Mutating a nanobody against a putative bacterial RNA-binding protein

Target, a putative RNA-binding protein from bacteria: MTQRKPLSPTQRKHLKGLAHALKPMVMVGKEGVTESVVTAADEVLATQELIKVRFQEFKEQRNELSEELAERANAHLVGIIGHMATLYRPHANPDKRKIRLPKA

Starting nanobody, numbered sequentially along the chain: QVKLQQSGGGLVQPGGSLRLSCAASESISRFLRVGWYRQAPGNQRELVATIYRFGIKEYADSVKGRFTISRDNAKNTVYLQMNNLEPGDTAVYYCNLRRFNSYGDPVDYWGQGTQVTVSS

Predicted starting complex, target first:
Amino acid sequence: MTQRKPLSPTQRKHLKGLAHALKPMVMVGKEGVTESVVTAADEVLATQELIKVRFQEFKEQRNELSEELAERANAHLVGIIGHMATLYRPHANPDKRKIRLPKA
Amino acid sequence: QVKLQQSGGGLVQPGGSLRLSCAASESISRFLRVGWYRQAPGNQRELVATIYRFGIKEYADSVKGRFTISRDNAKNTVYLQMNNLEPGDTAVYYCNLRRFNSYGDPVDYWGQGTQVTVSS
């Protein structure tokens, strides 16, 4: 299994800035990170690269569930603020990427 | 530094069984996932089985129905029960623990590997 390169602090700050205006595209309900939630995240990440995920519950488990979702969707966990987790996965083809990361 | 102690490998005939163990120096219940990878000569290391913190298990297609991952959080140990072994299961097996650091990056801890050889 190939591990993704970590994001630098500068790159994380950039992505957090871009994510500020985003509305959630994936919802995690009472059943947690199900296969349907992972599939939904994978699909929107493939087109949007940077998404917000809203947790409708799970105050104390949100960090761990966000980590699980990021791992299963092969995405970076950029951050967690309130009820939202921000995930990032650049398109595999560099020519199709919508987000250009700053240098580390 | 998390330390991992692997045991349980060896030589077995086709159709046989082995149980691999991996004991961690820290609580495994706090890791994102714990699991097993394997690597045969000339191949990349591949996932065999993993169990996530909240209990979801994933298996490689080639081992479904034959291998079972389990854990004992009180003993900080993860197990791989391997039944109906085939020559294609011959590999070095590595236990793996993964967590995220404070920056949200995955960090992996690996055991030193245990040889499993299936030969007729």

All structures and binding effects here were predicted by computation, and none was measured in the lab.

1. I56T+R99P was predicted to improve binding over the starting nanobody. Thr56 in CDR2 only grazed target Glu68 and Arg72, as isoleucine had, and position 99 in CDR3 had no consistent contact before or after. Nearby, binder Asn101 and Ser102 gained backbone hydrogen bonds to target Glu67, suggesting that proline's restricted backbone may have reshaped the loop. Binder Asp105 lost its salt bridge to target Arg12. This variant became the parent.

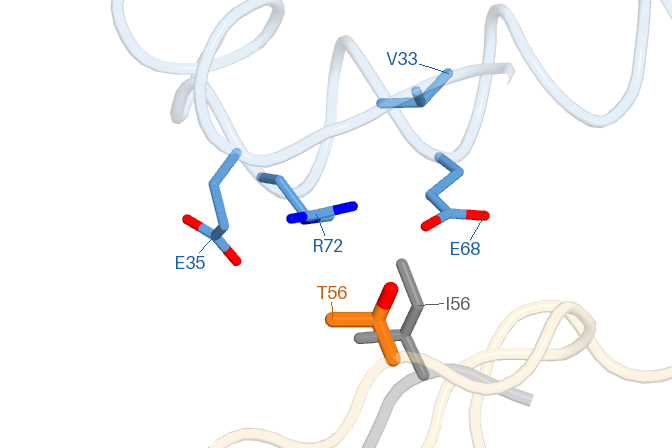
I56T beside target Glu68 and Arg72, with the old side chain in gray, the new one in orange and target residues in blue. These views use one predicted model apiece and draw its polar contacts as dashes; the discussion ignores those that don't recur across predictions.

2. Y52H+F54T was predicted to bind far worse than the parent. In CDR2, Tyr52 had rested against target Glu68, Glu71 and Arg72, and Phe54 against target Gln61, Glu64 and Leu65. The variant could not be placed reliably, but smaller, more polar side chains would plausibly cover this helix less well.

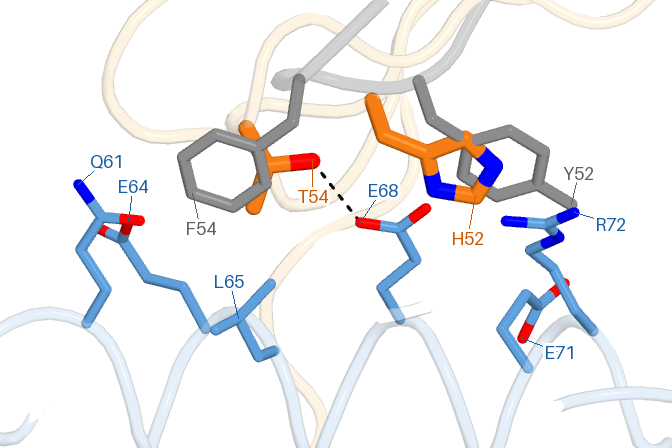
Y52H+F54T with target Gln61, Glu64, Leu65, Glu68, Glu71 and Arg72.

3. With L32D+R98K, the modelled interface deteriorated severely, leaving the binding geometry uncertain. Leu32 in CDR1 had lain against target Glu68 and Glu71, where an aspartate would probably be repelled. Arg98 in CDR3 had formed a salt bridge with target Glu71, and lysine keeps that charge but lacks arginine's broad hydrogen-bonding group. Either mutation could have been responsible.

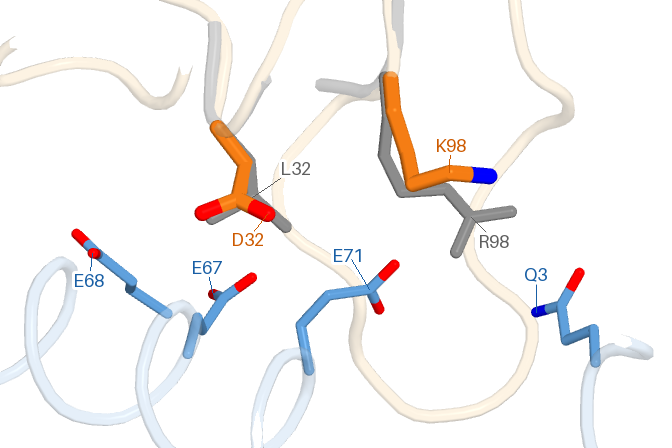
L32D+R98K overlaid on the parent's pose, near target Glu67, Glu68 and Glu71.

4. N101L+P106Y, both in CDR3, was predicted to improve binding greatly. Leu101 kept the backbone hydrogen bond to target Glu67, while Tyr106 found no lasting partner where proline had brushed target Gln3. Binder Tyr103 moved from target Arg12 to pack against and hydrogen-bond with target Glu64, which lost its salt bridge to binder Arg53. The mutated side chains' own contacts did not explain the gain, so it may have come through loop conformation. Both mutations were carried forward.

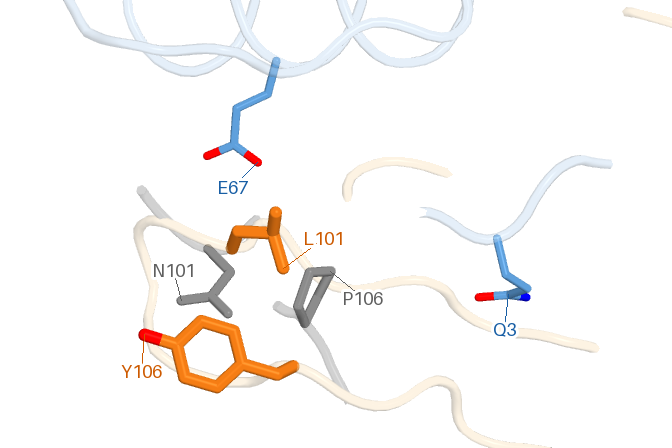
N101L+P106Y with target Gln3 and Glu67.

5. L101N+Y103G was predicted to impair binding heavily. Asn101 retained the backbone bond to target Glu67, but neighbouring Ser102 lost a hydrogen bond to that glutamate. Gly103 gave up the tyrosine's contacts with target Glu64 and made a backbone hydrogen bond to target Arg12. CDR3 apparently held the helix less well, though this pair could not show which mutation mattered.

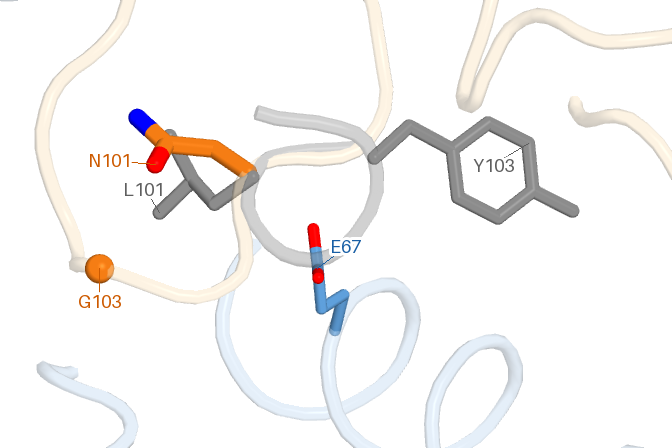
L101N+Y103G near target Glu67, with the parent overlaid on the variant's pose.

6. The Y52F+D108N variant was predicted to bind worse. Phe52 covered target Glu68, Glu71 and Arg72 just as tyrosine had, and CDR3 position 108 had no persistent contact in either form. The contacts left it unclear whether the missing hydroxyl or the missing charge carried the cost.

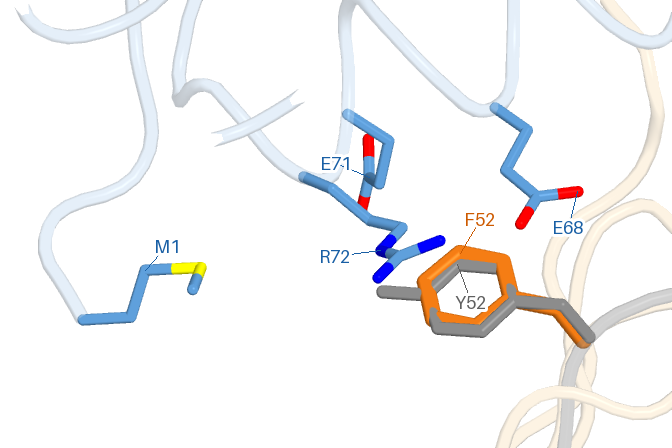
Y52F among target Met1, Glu68, Glu71 and Arg72.

7. For Y52N+F54L+R98Y, predicted binding was far worse, and no dependable arrangement of the complex emerged. The mutations removed both CDR2 rings from the target helix, along with the arginine that had paired with target Glu71 and hydrogen-bonded to target Gln3. Losing packing and charge complementarity together was probably too much.

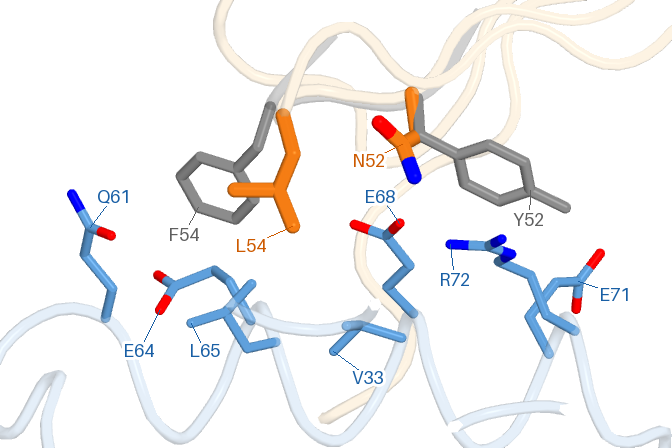
Y52N+F54L superimposed on the parent's pose, with target Gln61, Leu65, Glu68 and Arg72.

8. The modelled interface improved with R53K+E58M+Y103G. In CDR2, Lys53 packed against target Glu64 and formed a salt bridge, where arginine had hardly reached it. Met58 gave up a salt bridge to target Arg72 but also removed a negative charge from beside target Glu35. Gly103 lost the tyrosine's hold on target Glu64, while binder Tyr52 gained a hydrogen bond to target Glu71. A better charge match to this acidic surface may explain the net gain. This variant became the parent, showing that Tyr103 was dispensable in this combination.

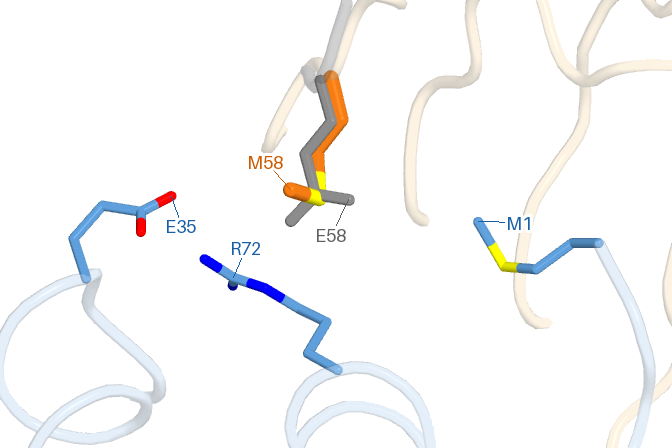
E58M with target Met1, Glu35 and Arg72.

9. F54L+L101F was predicted to impair binding. Leu54 still touched target Gln61, Glu64 and Leu65, and Phe101 kept the backbone bond to target Glu67 while adding contacts with target Arg4 and Pro6. Those contacts offered no clear explanation, although leucine may have filled the space at 54 less completely than a ring.

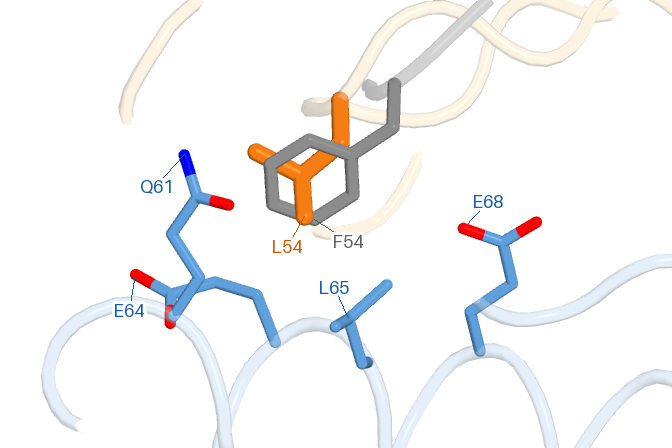
F54L against target Gln61, Glu64, Leu65 and Glu68.

10. R33N+F100Y left predicted binding essentially unchanged, and the parent was retained. In CDR1, Asn33 replaced arginine's packing and salt bridge at target Glu71 with a hydrogen bond. In CDR3, Tyr100 lay against target Glu64 and Glu67 as phenylalanine had. Unless opposing effects cancelled, position 33 could manage with a neutral donor and position 100 had room for a hydroxyl.

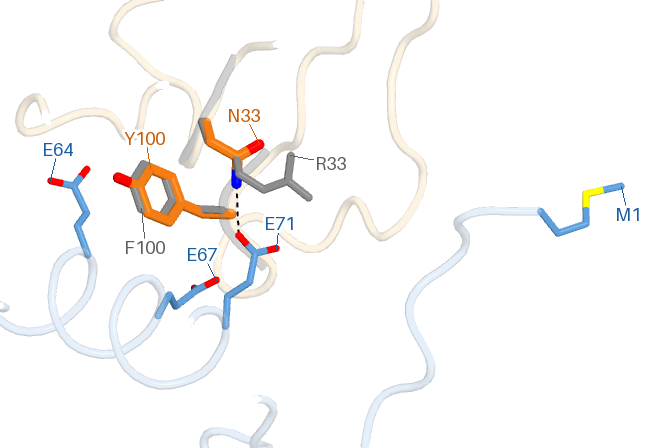
R33N+F100Y with target Glu64, Glu67 and Glu71.

11. F100I+L101N made the modelled interface deteriorate sharply. Ile100 reached target Glu64 but no longer Glu67, perhaps because a branched side chain could not span them like a flat ring. Asn101 kept its backbone bond, yet binder Ser102 lost a hydrogen bond to target Glu67, as in variant 5. The salt bridge between binder Lys53 and target Glu64 also disappeared.

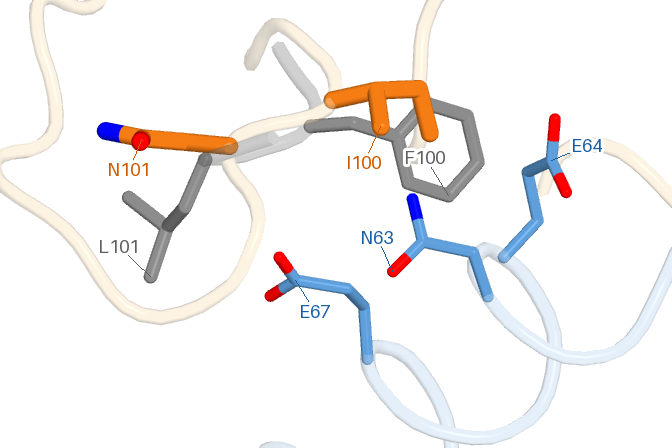
F100I+L101N beside target Asn63, Glu64 and Glu67.

12. Y52L+F54Y was predicted to bind much worse, with no trustworthy model of the complex. Leu52 could supply neither the ring that had covered target Glu68, Glu71 and Arg72 nor a hydroxyl for Glu71. Tyr54 added a polar group to a ring that had sat against target Leu65. Either might have hurt, though every variant so far without a six-membered ring at 52 had lacked a reliable pose.

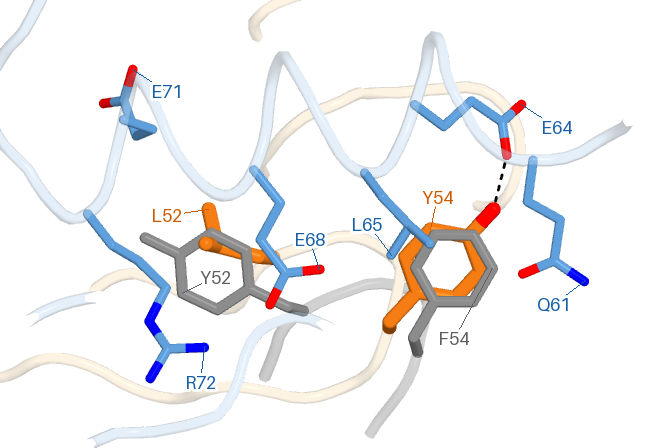
Y52L+F54Y with target Gln61, Leu65, Glu68, Glu71 and Arg72.

13. Binding was predicted to be impaired by F54V+R98F. The shorter Val54 kept contact with target Gln61 and Leu65 but lost Glu64, and Phe98 merely skimmed target Glu71 where arginine had made a salt bridge. Both losses plausibly contributed, although the complex could still be modelled without either original side chain.

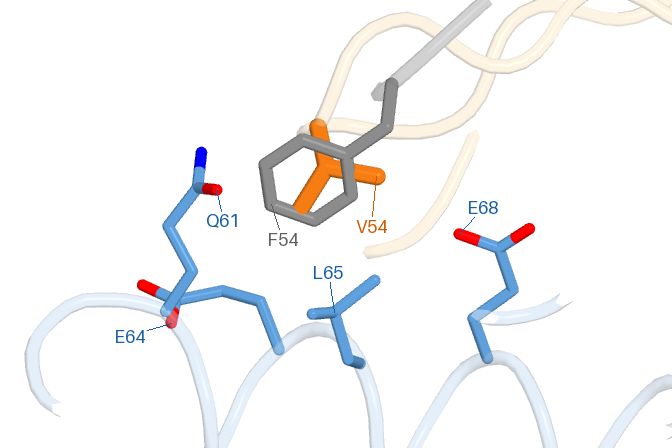
F54V near target Gln61, Glu64 and Leu65.

14. With F100H+D108H, the nanobody was predicted to bind far worse. His100 still lay against target Glu64 and Glu67, and His108 made a glancing contact with target Gln3 that aspartate had lacked. The contacts did not account for so large a drop. Possibly the smaller, more polar ring at 100 packed less effectively.

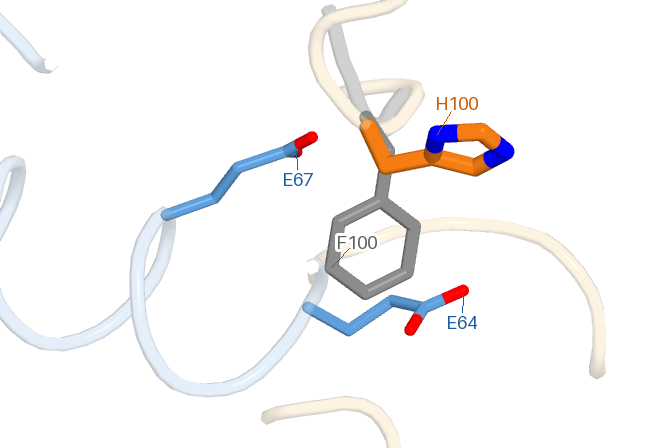
F100H with target Glu64 and Glu67.

15. M58E+L101N, which restored two starting residues, was predicted to impair binding. Glu58 regained the salt bridge to target Arg72, along with its unfavourable proximity to target Glu35. Asn101 kept its backbone bond, but hydrogen bonds from binder Tyr52 to target Glu71 and from binder Ser102 to target Glu67 were lost. That Ser102 loss had accompanied each L101N mutation, suggesting that leucine helped position its neighbour.

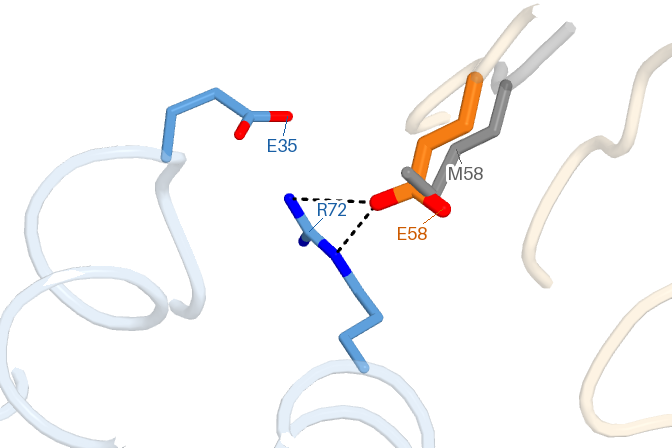
M58E with target Glu35 and Arg72.

16. The modelled interface deteriorated greatly with F100V+L101F. Like isoleucine, Val100 touched target Glu64 but lost Glu67. Phe101 preserved its backbone bond to that glutamate, whereas binder Ser102 lost its hydrogen bonding there altogether. Removing the ring at 100 may have unsettled the loop, though Phe101 could have shared the blame.

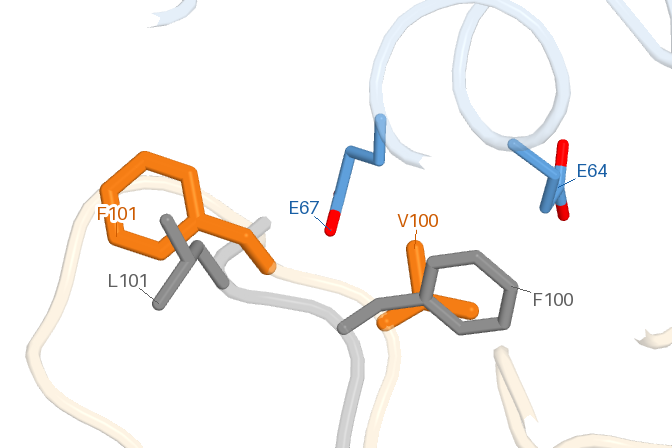
F100V+L101F beside target Glu64 and Glu67.

The best design overall was variant 8, which carried R53K+I56T+E58M+R99P+N101L+Y103G+P106Y. It had a confidently modelled interface and was predicted to bind far better than the starting nanobody.

Final sequence: QVKLQQSGGGLVQPGGSLRLSCAASESISRFLRVGWYRQAPGNQRELVATIYKFGTKMYADSVKGRFTISRDNAKNTVYLQMNNLEPGDTAVYYCNLRPFLSGGDYVDYWGQGTQVTVSS

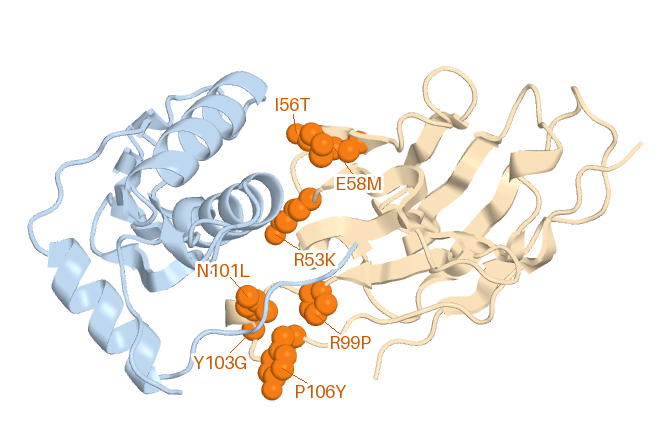
The final complex, with the target in pale blue, the binder in pale orange and side chains that differ from the start as orange spheres.

The predictions favoured a binder that covered the target's acidic helix, from Gln61 to Arg72, with aromatic and nonpolar side chains. Glutamate and arginine have hydrocarbon stems, so even a charged helix offers surface for packing. On the binder, this meant Leu32, Tyr52, Phe54, and phenylalanine or tyrosine at 100. Around them, positive charges and hydrogen-bond donors met the target's carboxylates: Lys53 at Glu64, Arg33 and Arg98 at Glu71, and the Leu101 backbone and Ser102 at Glu67. Asparagine appeared tolerable at 33. Neutral Met58 belonged to a favoured combination, as did Pro99 and Leu101, which may have shaped CDR3.

Because mutations always came in groups, these individual preferences remain inferences. The predictions argued against combinations that replaced Tyr52, Phe54 or Arg98, put a branched residue or histidine at 100, exchanged Leu101 for asparagine or phenylalanine, or placed an acidic side chain at 32 or 58, close to the target's glutamates.